Interviewer: The target is bacteriohemerythrin from Hyphomicrobiales: MHPALPLGVPEMDADHAALEAMLDRVPHTRDEDLPALYAAIEAEVTSHFAREDVLMEAARVPVLDCHRIRHRELLDAIAARRPTERTSPDALRRTFAELAEAVTAHVDTVDRVTSRFLIAATAAPLEPAQAVG

The starting antibody Fv, with heavy (HC) and light (LC) chains each numbered sequentially: VH: DVQLQESGPSLVKPSQTLSLTCSVTGDTISILELSWIRKFPGNRLEYMGFVLINGYALYNPSLKSRISITRDTSKNQYYLDLNSVTTEDTATYYCANLILDYWGQGTLVTVSA VL: DIVLTQSPATLSVTPGNSVSLSCRASQSISKFLHWYQQKSHESPRLLIKYASTLVSGIPSRFSGSGSGTDFTLSINSVETEDFGMYFCQQDYGLLYTFGGGTKLEIK

Backbone model:
Amino acid sequence: MHPALPLGVPEMDADHAALEAMLDRVPHTRDEDLPALYAAIEAEVTSHFAREDVLMEAARVPVLDCHRIRHRELLDAIAARRPTERTSPDALRRTFAELAEAVTAHVDTVDRVTSRFLIAATAAPLEPAQAVG
Amino acid sequence: DVQLQESGPSLVKPSQTLSLTCSVTGDTISILELSWIRKFPGNRLEYMGFVLINGYALYNPSLKSRISITRDTSKNQYYLDLNSVTTEDTATYYCANLILDYWGQGTLVTVSA
Amino acid sequence: DIVLTQSPATLSVTPGNSVSLSCRASQSISKFLHWYQQKSHESPRLLIKYASTLVSGIPSRFSGSGSGTDFTLSINSVETEDFGMYFCQQDYGLLYTFGGGTKLEIK
């Protein structure tokens, strides 16, 4: 939908660009291939949240618990809208539009808050996550 | 959608504590961060600080010893306490969400003897 | 603290003409600069996020540009409804700051 705006954390920016590229393929994807694209986007969102959790834990940012709640909400919504054999291609394309909107909102709010704390931790470190060896 | 509404006294005497409430209705789960902002006479805006849903708060250093921002998740309410007010604290007080695209309508608080 | 300096303080314009409003940051803030409009007796309204991204529902005559320390809000062909205060705001730091505002008024 809209281009991913850089948040200033390279790993997050790369993940957002990858998600944007996948969502941009929807208009150019054949109807029979849409369910596979949906599964791929779900997998990428899941991996993105896992990498973000690692970053937040390492930097000991205070927003971790709040952001995990929002991550679970988005993943649950994605899982609930998985296509079935009865899902028409038109309904699935509408689901992709809703997903693109939800991902954009997540980046603009939840991920923006996370990036602010990650950048601040680099400049004036909070207590680092304890390494277990 | 989410709606934000400030409430509290419109007149506070010097040296007292100004206490305001922000009530959140509608899609309350969409609020990740609640901010307080004030606008002075003369149209200068000052960001006062925020509180996250988990209770973490951060305050403008100019207010640090006087300010407390808290919340009650069971009531969907957020609170501003500003201690030891002076006439220079006369302002319109707003609550707003993280990206400042949902604002309350604001409440004017006058600090006067 | 990140200081945002807006200029001019007041800008008088005849409807139909175009204007540009300036915001300068005391340090680089990348593109983490947002623009608001506030009319009398109203709450601030977000116009532009991240220096140049137009908010959904805002007329296309508004645009933003800049990165680093120098930012511009442009209004192409000002309409009577556009008069009011304009503020820039940064969210590069954990605590936001606002510029001092530019009053846009009818000439």

Designer: All structures and outcomes here are model predictions, untested by experiment.

Interviewer: LC Y92 grazes target R112. With LC Y92W, would predicted binding be poorer?

Designer: Yes, poorer. The model settles on no reliable pose, so the cause is unclear, though the larger ring may fit badly.

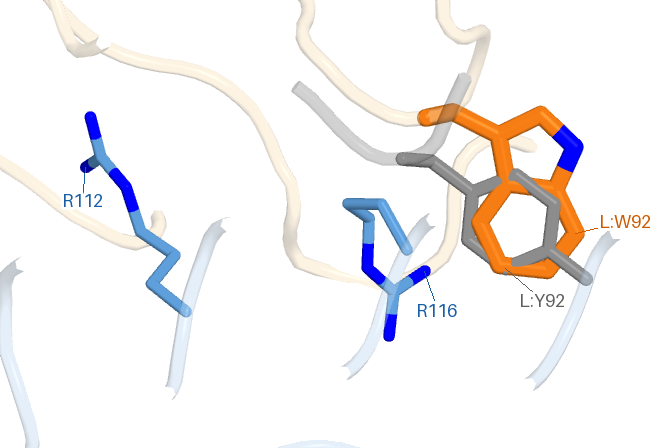
LC Y92W near target R112 and R116, with old side chains gray, new ones orange and target residues blue. These views use one predicted model apiece and draw its polar contacts as dashes; some don't hold up in repeat predictions, and the text doesn't count them.

Interviewer: HC L32 brushes target C66 and R70, HC L52 rests on V63 and C66, and HC Y56 on P62. Does modelled binding survive HC L32A+L52N+Y56V intact?

Designer: No, it weakens greatly, leaving no dependable pose. Losing nonpolar surface probably hurts, but no single replacement can be blamed.

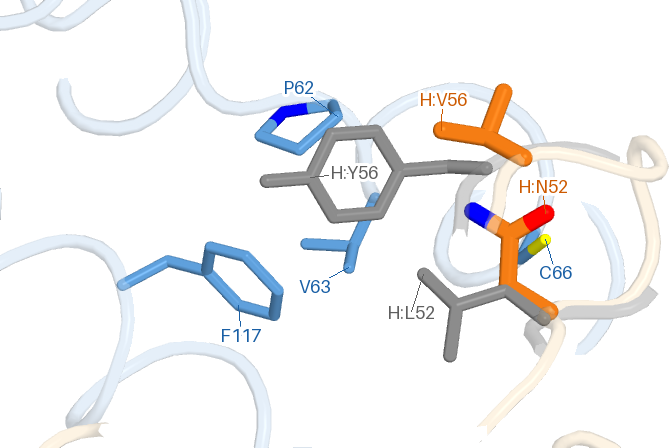
HC L52N+Y56V overlaid near target P62, V63, C66 and F117.

Interviewer: LC F32 lies against target L7 and R112. Would LC F32Y be expected to bind less well than the incumbent?

Designer: No, better, and it becomes the incumbent. Tyrosine contacts target L5 and R112 and hydrogen-bonds to the P6 backbone. Its hydroxyl likely adds a polar anchor while the ring keeps packing.

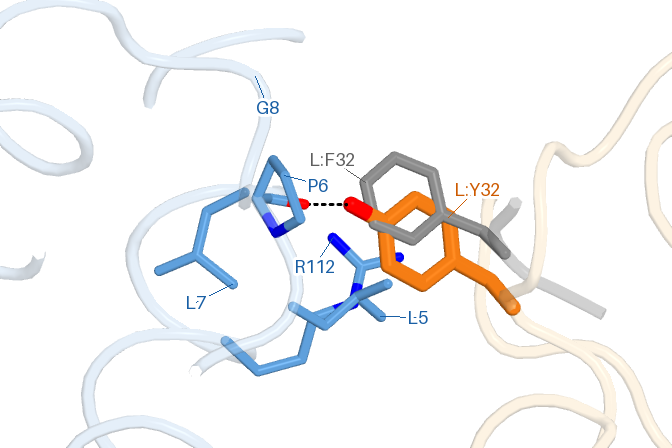
LC F32Y with target L5, P6, L7 and R112.

Interviewer: HC I29 touches target I69 and E73, and its backbone bonds to R70. HC L58 has no lasting contact, and LC K31 meets target L5. Is HC I29S+L58F plus LC K31N expected to increase affinity?

Designer: No, a large decrease is expected. No trustworthy pose emerges, so the contacts cannot say why.

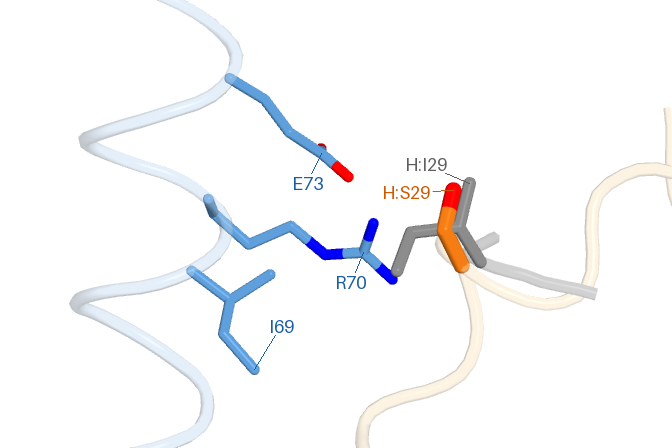
HC I29S overlaid near target I69, R70 and E73.

Interviewer: Besides those HC I29 contacts, HC E33 leans on target C66 and HC Y59 skims Q130. Would HC I29Y+E33D+Y59H be a predicted step backward?

Designer: Yes, a large one, again with an uncertain pose. Both this trial and the previous one replace HC I29, but neither isolates it.

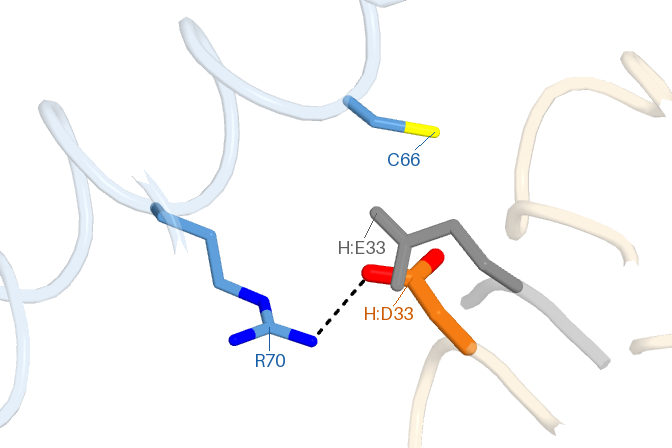
HC E33D near target C66 and R70.

Interviewer: HC L100 has no persistent target contact. Suppose HC L100E were present. Would the model give a poorer binder?

Designer: No, a far better one, our new incumbent. Glutamate reaches target T109, while HC L32 moves from target I69 and R70 onto V63, V110 and V113. That nonpolar seating may explain the gain, since the glutamate shows no salt bridge.

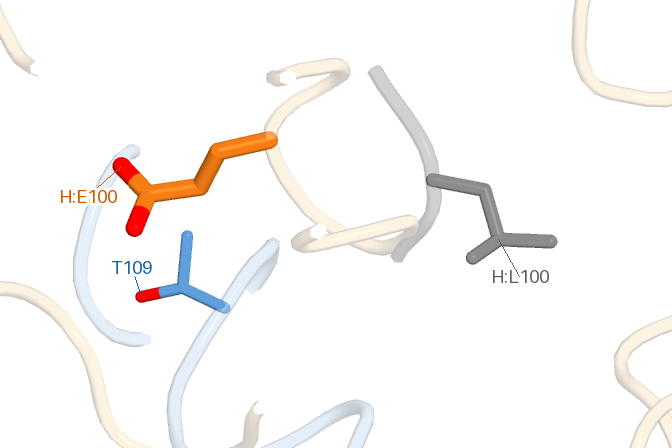
HC L100E overlaid near target T109.

Interviewer: HC N54 hydrogen-bonds to the backbone of target P62 and touches C66. Does predicted binding come through HC N54K intact?

Designer: No, it weakens. Lysine keeps C66 but loses the hydrogen bond, for which the short amide seems better placed.

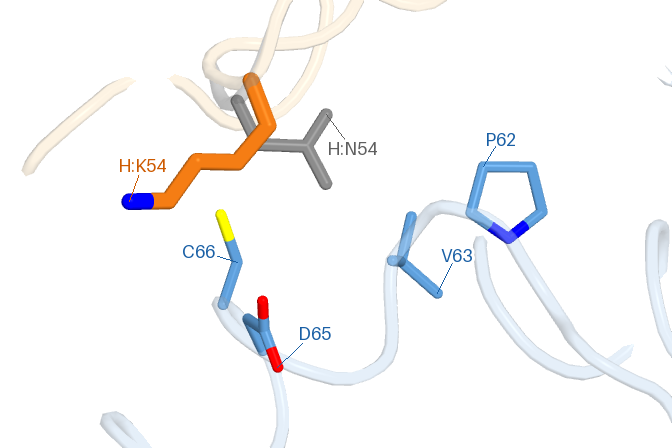
HC N54K with target P62, V63 and C66.

Interviewer: HC L32 nestles among target V63, C66, V110 and V113. Would HC L32P bind less well in the model?

Designer: Yes, less well. Proline retains only C66, and the HC I29 backbone bond to target R70 disappears. In this loop, it probably leaves the valines poorly covered.

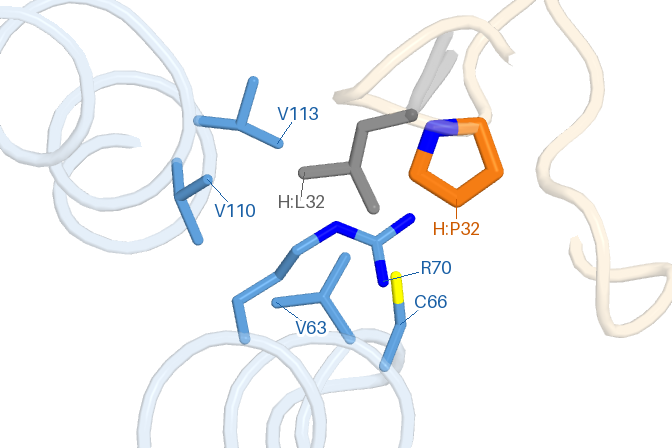
HC L32P with target V63, C66, V110 and V113.

Interviewer: LC Y92 now sits against target I119. Is LC Y92H expected to raise affinity?

Designer: No, a decrease is expected. Histidine merely grazes target R112, and neighboring LC G93 loses its backbone bond to target R116. With tryptophan also worse, tyrosine's size and shape seem to suit this spot.

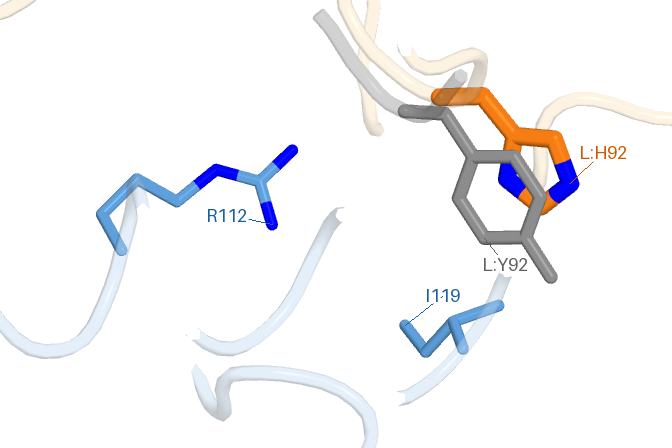
LC Y92H with target R112 and I119.

Interviewer: HC S30 just reaches target R70, HC L32 covers C66 and the three valines, and HC L34 has no stable contact. Would HC S30G+L32P+L34W set predicted binding back?

Designer: No, it is a step forward and becomes the incumbent. The pose shifts: HC G30 and T28 hydrogen-bond to target R70, and HC I29 meets T109. Proline still touches only C66, and tryptophan makes no lasting contact. Since proline alone hurt, its companions presumably let the loop settle differently.

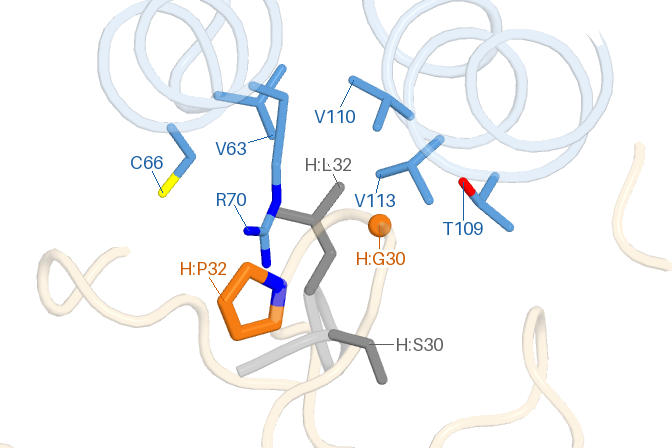
HC S30G+L32P with target C66, R70, T109 and V110.

Interviewer: HC I31 fits among target V63, C66, H67, V110 and V113. With HC I31L, would we expect a poorer binder?

Designer: Yes, much poorer. Leucine keeps all but H67, yet HC T28 loses target R70 and HC I29 loses T109. Isoleucine's branching near the backbone may hold the whole loop in position.

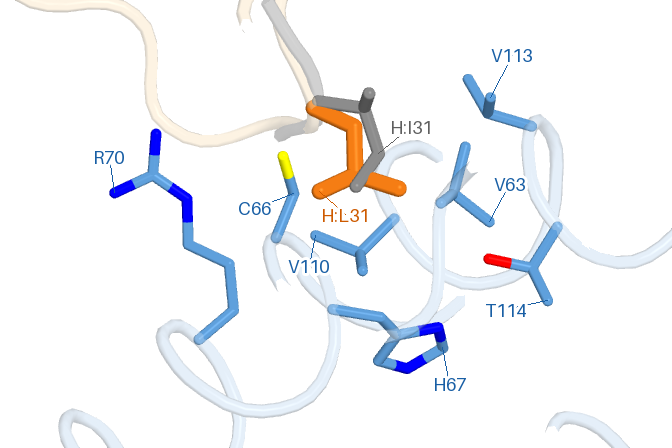
HC I31L with target V63, C66, H67, V110 and V113.

Interviewer: HC E33 forms a salt bridge with target R116. LC Y92 brushes target R112, R116 and I119. LC L94 contacts target R116, F117 and A120, with a backbone bond to R116. Does computed binding survive HC E33S plus LC Y92A+L94G?

Designer: No, it weakens sharply, in a different pose. Serine and glycine hold no steady contacts, and alanine skims target R68, I69 and R72. Stripping several partners from R116 together likely unseats the binder.

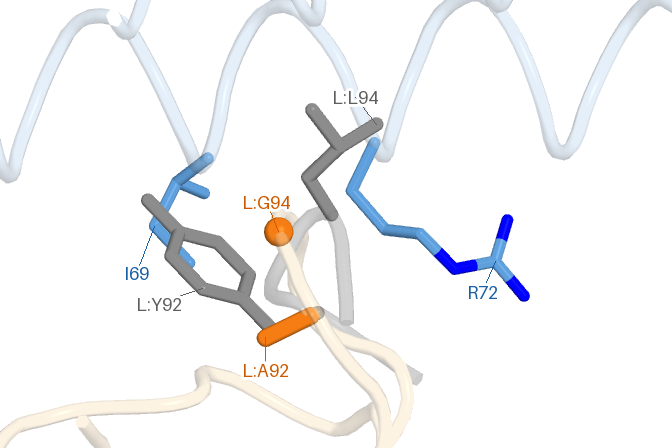
LC Y92A+L94G overlaid near target I69 and R72.

Interviewer: The HC G30 backbone bonds to target R70. Would HC G30S be predicted to bind less well than the incumbent?

Designer: Yes, less well. Serine keeps that bond and adds packing and a hydrogen bond at target T109, but HC E100 loses T109. The two may compete for space, so extra contacts need not help.

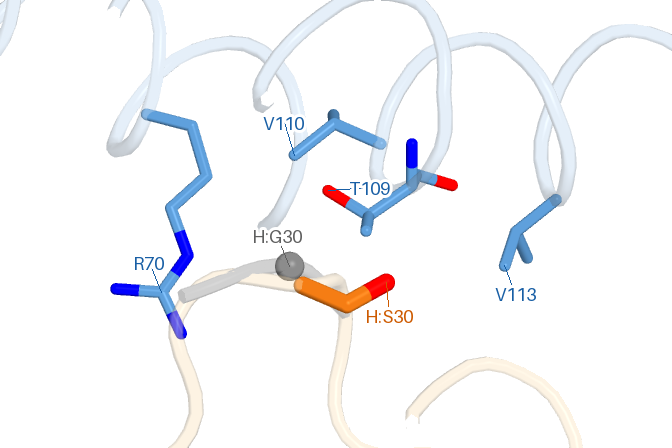
HC G30S with target R70 and T109.

Interviewer: HC E100 touches target T109. LC Y32 rests on target L5 and R112, hydrogen-bonding to P6 and R112. The LC G93 backbone bonds to target R116. Is HC E100V plus LC Y32W+G93N expected to increase affinity?

Designer: No, a large decrease is expected. Valine and asparagine make no lasting contacts, tryptophan lies on target L7 and R116, and the HC E33 salt bridge goes. The lost polar anchors probably matter, though their shares are unknown.

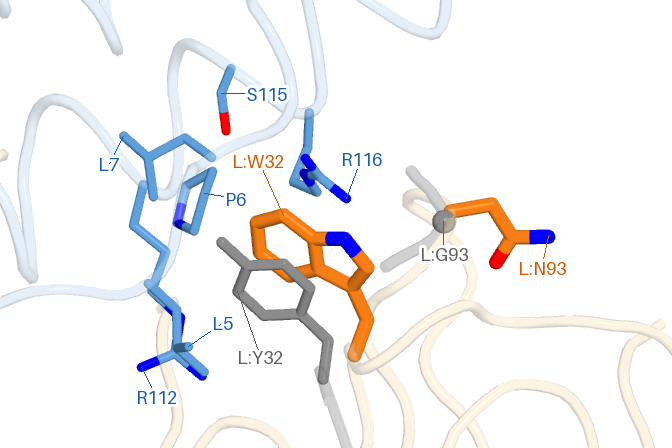
LC Y32W+G93N with target L5, P6, L7, R112 and R116.

Interviewer: HC I29 bonds to target R70 and touches T109, HC N54 bonds to target P62, and HC Y56 covers P62 and F117. Would HC I29L+N54S+Y56R be a modelled step backward?

Designer: Yes, binding worsens greatly and the pose shifts. Leucine only skims target R70, T109 and V110, serine grazes P62, and arginine lands on L126. Loosening two loops at once is a plausible cause.

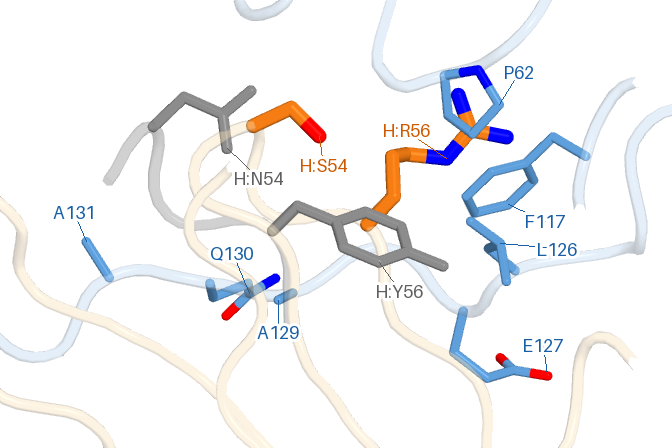
HC N54S+Y56R with target P62, F117 and L126.

Interviewer: Which design comes out best overall?

Designer: The one carrying LC F32Y and HC S30G+L32P+L34W+L100E. It is predicted to bind far better than the start, with a confidently modelled interface.

Its sequence: VH: DVQLQESGPSLVKPSQTLSLTCSVTGDTIGIPEWSWIRKFPGNRLEYMGFVLINGYALYNPSLKSRISITRDTSKNQYYLDLNSVTTEDTATYYCANLIEDYWGQGTLVTVSA VL: DIVLTQSPATLSVTPGNSVSLSCRASQSISKYLHWYQQKSHESPRLLIKYASTLVSGIPSRFSGSGSGTDFTLSINSVETEDFGMYFCQQDYGLLYTFGGGTKLEIK

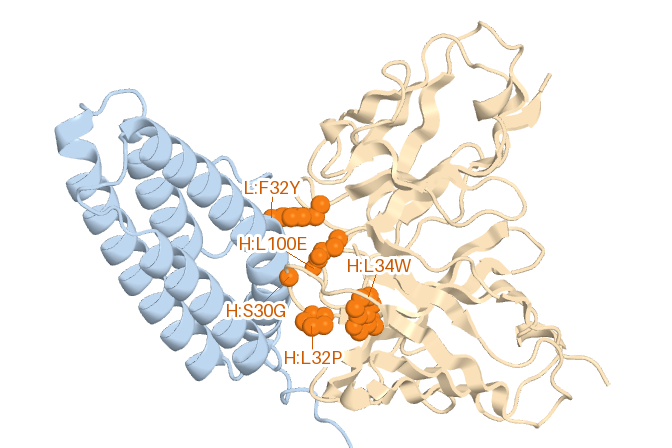
The final complex, with the target pale blue, the binder pale orange and side chains differing from the start as orange spheres.

Interviewer: What does this target want from a binder?

Designer: The predictions favor nonpolar cover with precisely placed polar anchors. Isoleucine at HC 31 fills the patch around target V63, C66, V110 and V113, while HC F50, L52 and Y56 and LC L94 cover target P62 and F117 between them. Target R70 takes hydrogen bonds from HC T28, I29 and G30. Target R116 pairs with acidic HC E33 and bonds to LC G93, L94 and Y96. Also favored are tyrosines at LC 32 and 92, asparagine at HC 54 for target P62, and glutamate at HC 100 beside target T109.

They argue against leucine at HC 31, lysine at HC 54, other rings at LC 92, and removing several anchors together. Proline at HC 32 is favored only alongside its accompanying replacements, and in that loop HC 30 is better left as glycine.